Interviewer: What surface of the target does this binder cover?

Designer: A mostly helical face of a winged helix-turn-helix transcriptional regulator from Actinomycetota, where hydrophobic side chains lie among charged ones. All structures and binding outcomes here are computed, with no experiment behind them.

Interviewer: The target's sequence is: MSRAVGTTLTALEDSTRRGVVEALAERRMSAGELASQLDVTPAFLTRHLRVLRDARIVRASLDAGDQRRHVYELRPEPLHELRDWADDVAAFWRRQLAGFADHVETSSTSRSDRRVRGGRSARR

The first template, a three-helix minibinder of 69 residues, is: GPEYEAHVNEFVGLIDQIIDVFDKDSDGDDKKTLKIAELAKKSLKLMKKMRKKFPERGEELAKMFAPLN

Structure prediction before any mutation:
Amino acid sequence: MSRAVGTTLTALEDSTRRGVVEALAERRMSAGELASQLDVTPAFLTRHLRVLRDARIVRASLDAGDQRRHVYELRPEPLHELRDWADDVAAFWRRQLAGFADHVETSSTSRSDRRVRGGRSARR
Amino acid sequence: GPEYEAHVNEFVGLIDQIIDVFDKDSDGDDKKTLKIAELAKKSLKLMKKMRKKFPERGEELAKMFAPLN
Repeated sequence: MSRAVGTTLTALEDSTRRGVVEALAERRMSAGELASQLDVTPAFLTRHLRVLRDARIVRASLDAGDQRRHVYELRPEPLHELRDWADDVAAFWRRQLAGFADHVETSSTSRSDRRVRGGRSARR
Repeated sequence: GPEYEAHVNEFVGLIDQIIDVFDKDSDGDDKKTLKIAELAKKSLKLMKKMRKKFPERGEELAKMFAPLN
């Protein structure tokens, strides 16, 4: 697991921070808009935005408009890397489930419940 | 023994849930990613618990959890 993926997982541990990511997936927002949409105070949100920015999951940009206010938006790379990592983990464990089933089977249960190699899991 | 095997089965269950997230069509990509993050954190907690509880199986656990390190 890359250090970047570990940082992303830690930053997304909190449900408020996941809510911020979900909201920004729809559009760019100021901190005030985020606070309003998530029904939290701006002060409460300030710490969470700092954590997301330090993890490089979001960035603040100046609005091109007249007000020179910060708007937040997702950086796509950390979420993309997390998905790629999770896909690799799933592919790895699909291949290893036979080993776990053999280990468990001596205690009487089925080797059972992994997907039959019908899907493409064996090739990933 | 039976306690170790129960924890292995719990881990396999978490991995199956991650695979199910990838197979669902109804969720958007960002919602899938957030669900995966939640499941990955549960898997890391289980890994830490198993390493502490079964130190004699350290090499086996290191292989089992290699993608999470």

Each mutant is compared with the template and replaces it only if it ranks better. In what direction, if any, would E5D/F65A move binding?

Designer: Neither way; predicted binding stays about level. The substitutions shorten an acidic side chain in binder helix 1 and remove an aromatic ring from helix 3. Neither design has a reliable placement on the target, so contacts cannot explain the result.

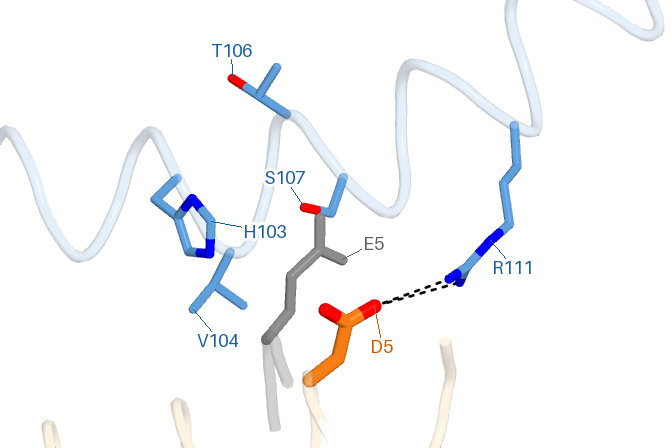
E5D, with the old side chain in gray, the new one in orange, and target residues including His103, Val104 and Arg111 in blue. Only one of the repeated predictions is pictured each time, with dashes for its possible hydrogen bonds; the text goes by what most predictions agree on, which may be fewer bonds.

Interviewer: Is the R57T mutant worse at binding than the template?

Designer: Yes, it is predicted to be worse. A binder loop trades a long, positive side chain for a short, neutral one. The docking remains uncertain, and so does the cause.

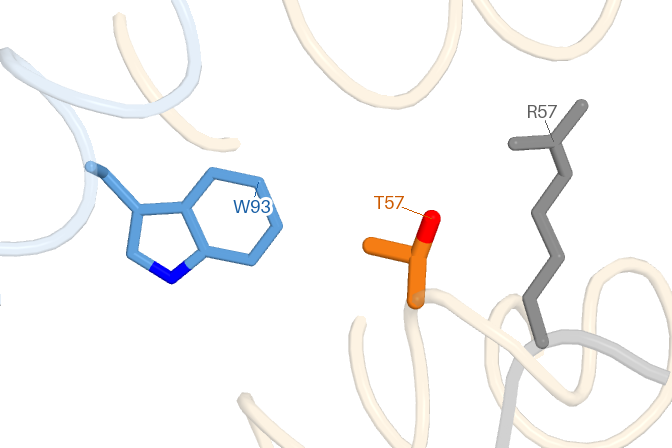
R57T near target Trp93, with the old binder laid onto the new pose.

Interviewer: Does binding survive D23L/L34F intact?

Designer: No, it weakens in the prediction. Binder helix 1 loses a negative charge and helix 2 gains a bulky ring. Without a trustworthy pose or either substitution alone, I cannot assign the blame.

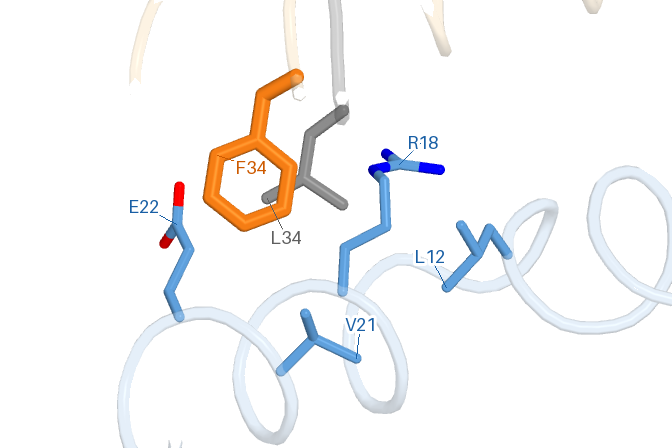
L34F with target Leu12, Arg18, Val21 and Glu22.

Interviewer: What's the likely effect of A37Y?

Designer: Likely a loss in predicted binding. Tyrosine needs much more room than alanine in binder helix 2, so crowding is plausible, though the complex is too poorly defined to show it.

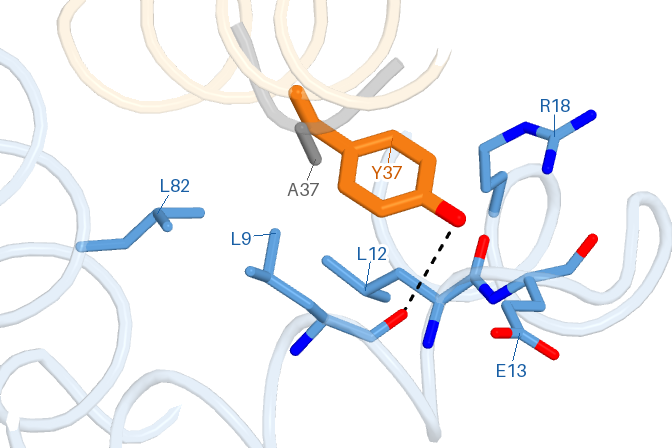
A37Y with target Leu9, Leu12, Glu13, Arg18 and Leu82.

Interviewer: What's the verdict on K63Y?

Designer: Neutral, with computed binding essentially unchanged. An aromatic ring replaces a positive side chain in helix 3, and the binder still has no dependable position. The starting design remains the template.

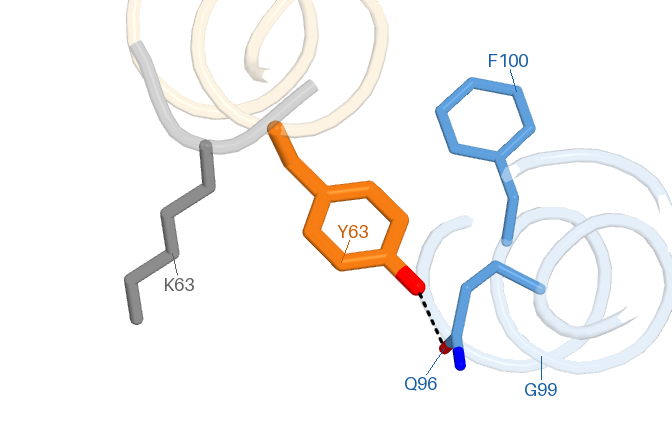
K63Y with target Gln96, Gly99 and Phe100.

Interviewer: Which way, if any, would K41N move binding?

Designer: Sharply upward in the prediction, and the binder now has a defined pose. Its Asn41, in helix 2, hydrogen-bonds to the backbone of target Leu9 and rests against Leu9 and Glu13. A short, neutral amide probably fits close to that backbone where a long, charged lysine cannot, although there are no reliable earlier contacts to compare. This mutant becomes the template.

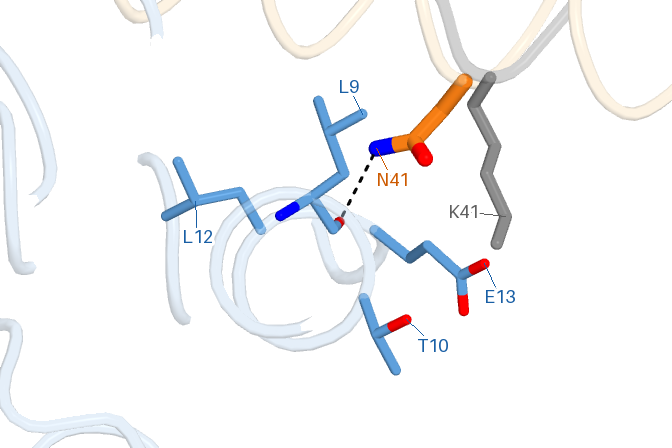
K41N with target Leu9, Thr10, Leu12 and Glu13.

Interviewer: Does V12I/I19Q bind worse than this template?

Designer: No, the predictions are comparable. In binder helix 1, position 12 touches target Leu97 as either valine or isoleucine. Gln19 keeps the contact with target Arg94 but gives up Ala90, and binder Asp23 loses its salt bridge to Arg94. Those losses may be cheap, or the larger Ile12 may offset them. Neither substitution is kept.

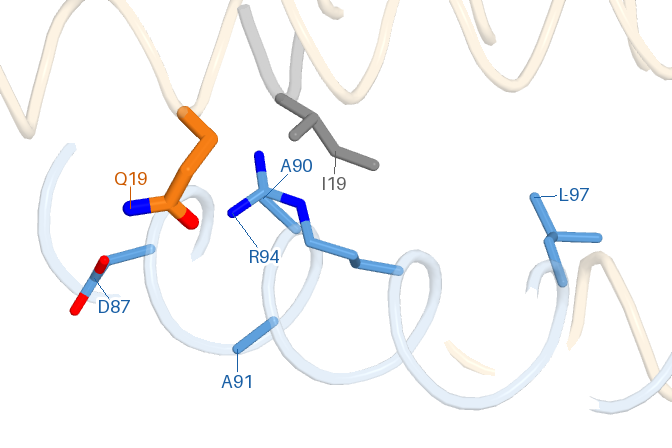
I19Q with target residues including Ala90, Arg94 and Leu97.

Interviewer: Does binding come through K31Y intact?

Designer: No, modelled binding weakens. Lys31 in binder helix 2 only grazes target Glu22, whereas tyrosine lies against it. The closer contact may be a poor exchange for a positive charge near that acidic side chain.

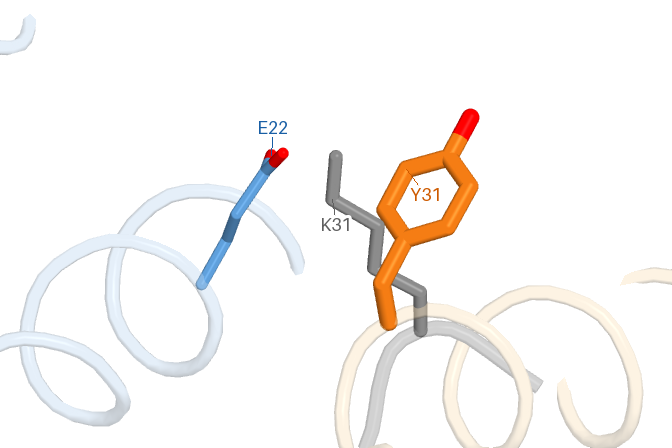
K31Y beside target Glu22.

Interviewer: What effect is D29K likely to have?

Designer: No real change is expected. Asp29 in binder helix 2 hardly reaches target Arg83. Lysine makes fuller contact but brings two positive charges together, so packing and repulsion may cancel. The template keeps Asp29.

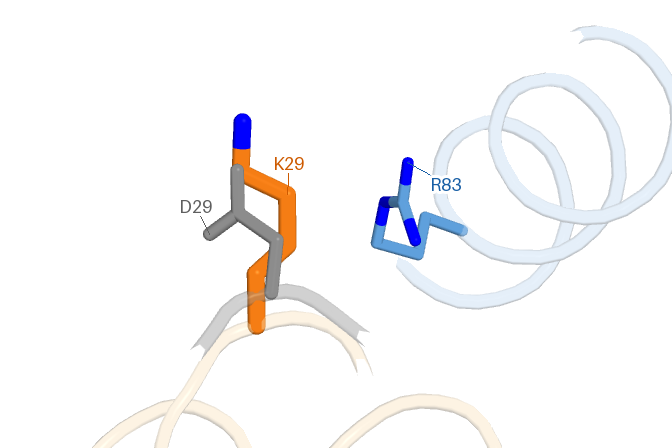
D29K beside target Arg83.

Interviewer: And the verdict on L34R?

Designer: Unfavourable, with weaker predicted binding. Leu34 in binder helix 2 nestles among target Leu12, Arg18, Val21 and Glu22. Arginine still meets Arg18 and forms a salt bridge with Glu22, but loses both hydrophobic partners. The binder shifts, and its Ile36 takes over from Thr33 against target Leu82. I infer that a snug hydrophobic fit is worth more here than an added charge pair.

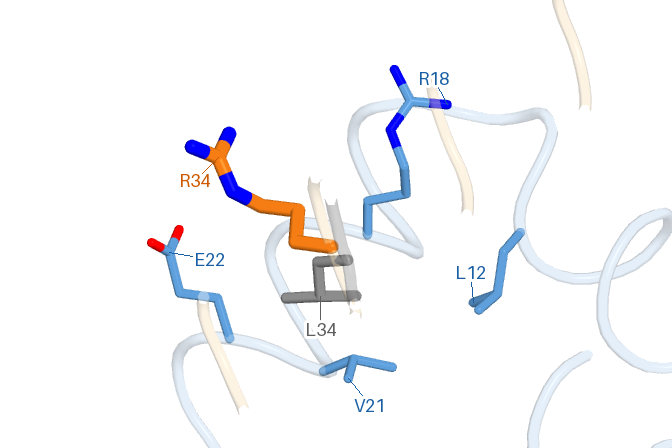
L34R with target Leu12, Arg18, Val21 and Glu22.

Interviewer: In what direction, if any, does K63M take binding?

Designer: It stays put in the prediction. Lysine and methionine both merely brush target Phe92, which suggests that this helix 3 position lies at the margin of the interface. The template is unchanged.

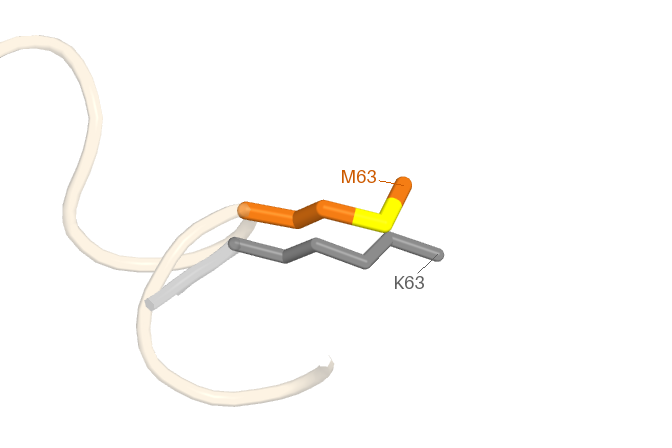
K63M, with no target residue close enough to be drawn.

Interviewer: Is the I15Q mutant worse at binding than the template?

Designer: No, it's predicted to be better. Position 15 in binder helix 1 lies against target Trp93 before and after, but its neighbours change: binder Val12 moves its contact from target Leu97 to Trp93, and binder Ile19 also reaches that ring. Glutamine, which lacks isoleucine's branch near the backbone, may let the helix settle around the tryptophan. I15Q joins K41N in the template.

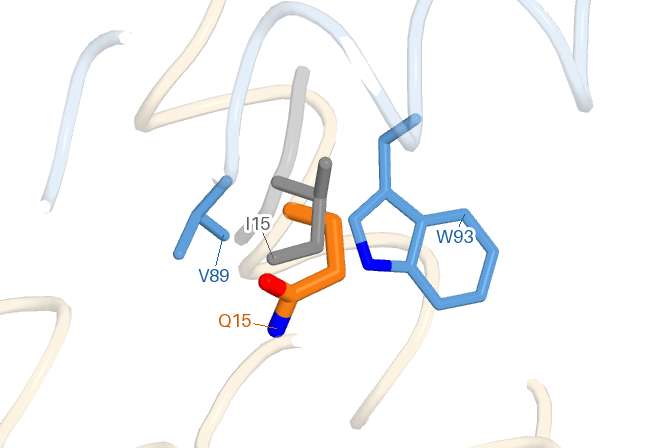
I15Q with target Val89 and Trp93.

Interviewer: Does binding hold up under L68A?

Designer: No, computed binding falls steeply. Leu68 in binder helix 3 covers target Trp85 and Val89, while alanine makes no lasting contact, and the binder adopts a different pose. A large side chain on this hydrophobic patch appears to anchor the arrangement.

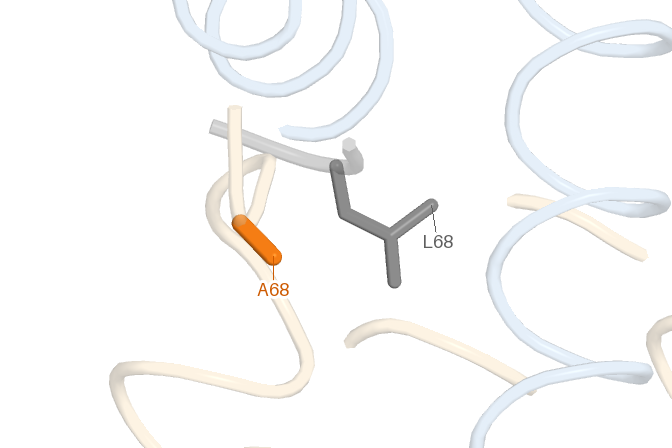
L68A, with the old binder laid onto the new pose and no target residue near enough to be drawn.

Interviewer: What's the likely effect of I19Q/E38W?

Designer: A large predicted loss. Binder Ile19 touches target Ala90, Trp93 and Arg94, whereas glutamine only skims Arg94. In helix 2, tryptophan meets target Arg18 as Glu38 does. The pose shifts, separating binder Val12 from target Trp93 and binder Phe22 from target Ala86, and breaking the bridge from binder Asp23 to Arg94. New contacts with target Leu97 and Leu79 do not make up for it.

I19Q is tolerated alongside V12I on the earlier template, so the damage could come from Trp38, from Ile19 mattering more now that it reaches Trp93, or from both.

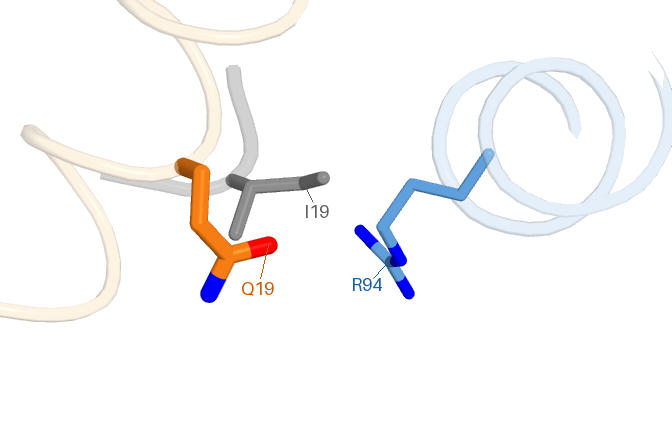
I19Q near target Arg94, with the old binder laid onto the new pose.

Interviewer: What's the verdict on M64Y/P67D?

Designer: Strongly unfavourable, with much weaker modelled binding. In binder helix 3, Tyr64 keeps methionine's contact with target Trp93 and adds Phe92. Asp67 abandons proline's partners, target Val89 and Phe92, for Met1 and a backbone hydrogen bond with Arg3. As the binder shifts, its Glu5 and Val8 gain contacts, but its Gln15 and Ile19 both leave Trp93. A charge probably suits proline's hydrophobic site poorly, though the tyrosine could also be responsible.

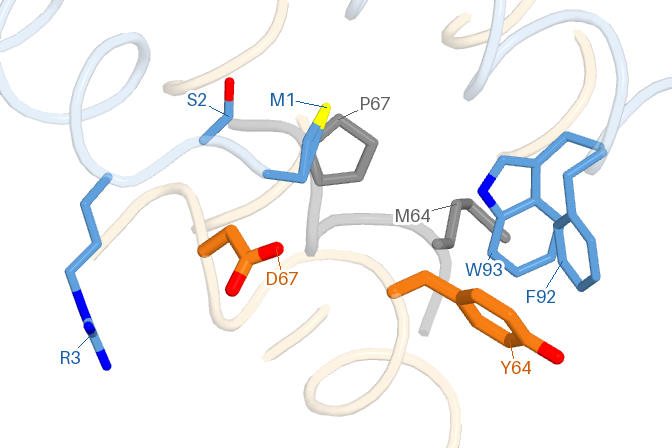
M64Y/P67D with target Met1, Arg3, Phe92 and Trp93, the old binder laid onto the new pose.

Interviewer: Which way, if any, would I19Y move binding?

Designer: Downward, by prediction. Of isoleucine's three target partners, tyrosine retains only Arg94. Binder Val12 slips from target Trp93 to Leu97, binder Phe22 leaves target Ala90, and the Asp23 salt bridge goes again. That bridge also disappears in the neutral V12I/I19Q mutant, so disturbed packing around Trp93 seems the better explanation.

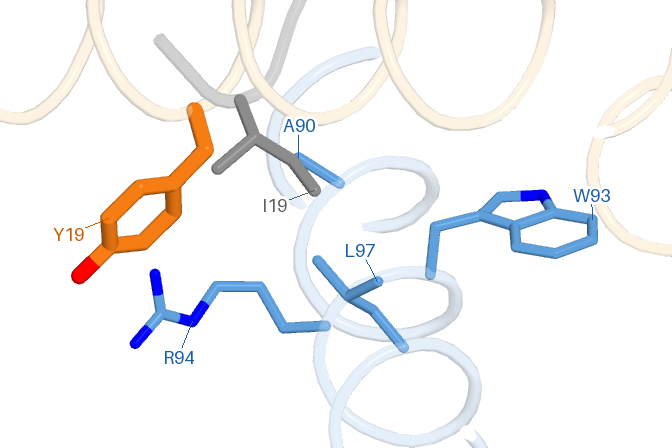
I19Y with target Ala90, Trp93, Arg94 and Leu97.

Interviewer: Is D16K/L68Y worse at binding than the template?

Designer: No, it's computed to be better. In binder helix 1, Lys16 leans on target Leu97, which aspartate scarcely reaches. In helix 3, Tyr68 preserves leucine's contacts with target Trp85 and Val89, and the backbone of binder Pro67 gains a hydrogen bond to Trp85. Lysine's longer carbon chain and tyrosine's broad ring could each help, but neither is tested alone. Both enter the template.

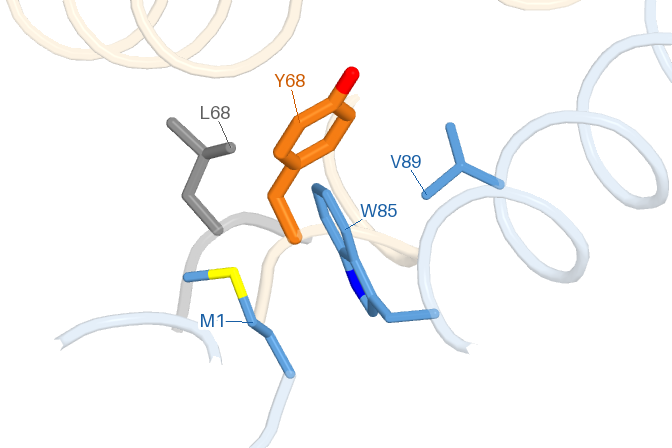
L68Y with target Met1, Trp85 and Val89.

Interviewer: Does binding survive E59L intact?

Designer: Yes, intact and about the same in the prediction. Neither side chain at this helix 3 position holds a steady contact with the target. Elsewhere, binder Asp30 gains a salt bridge to target Arg83 and binder Thr33 also reaches that arginine, without evident benefit. E59L is not kept.

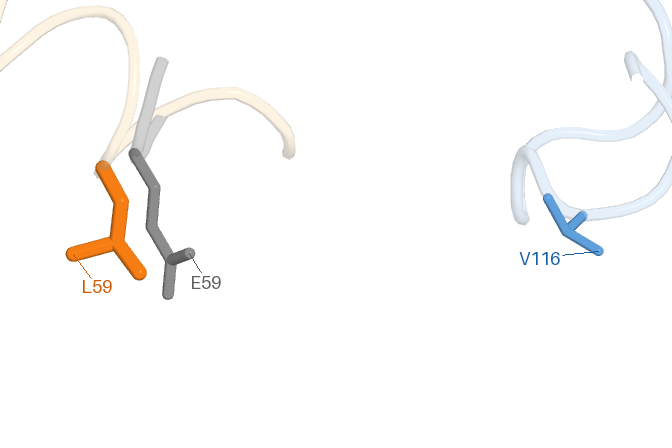
E59L with target Val116.

Interviewer: Which design ranks best overall?

Designer: The one carrying I15Q/D16K/K41N/L68Y, which ranks far above the start and has a confidently predicted interface. Its sequence is: GPEYEAHVNEFVGLQKQIIDVFDKDSDGDDKKTLKIAELANKSLKLMKKMRKKFPERGEELAKMFAPYN

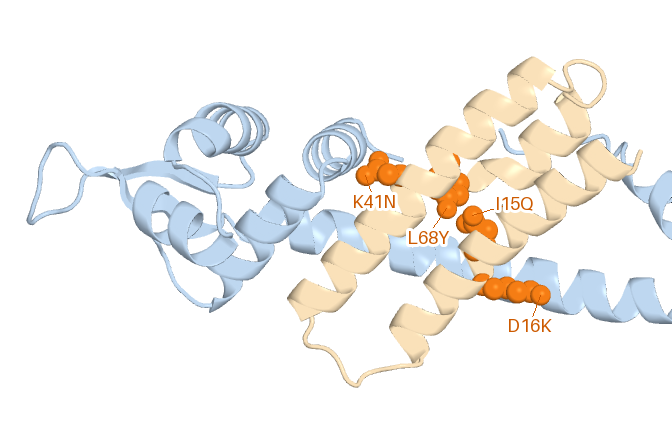
The whole final complex, with the target in pale blue, the binder in pale orange, and side chains that differ from the start as orange spheres.

Interviewer: So what does this target want from a binder?

Designer: The predictions favour close packing from all three helices. In helix 2, they favour asparagine at 41 to hydrogen-bond with the backbone of target Leu9, and leucine at 34 against target Leu12 and Val21. Small Ala37, also against Leu12, and positive Lys31, near target Glu22, each fare better than tyrosine.

In helix 1, they favour Val12, Gln15 and Ile19 gathered around target Trp93, which binder Phe11 and Met64 also touch. In helix 3, position 68 needs a large side chain, leucine or tyrosine, over target Trp85 and Val89, with Pro67 alongside on Val89 and Phe92. The best design pairs Tyr68 with Lys16, which reaches target Leu97.

They argue against shrinking binder position 68, putting arginine at 34 or tyrosine at 19, and making the pairs I19Q/E38W or M64Y/P67D. The substitutions tried at 29, 59 and 63 matter little. An extra ring or salt bridge is no assurance of better predicted binding, especially when it displaces hydrophobic contacts that already fit.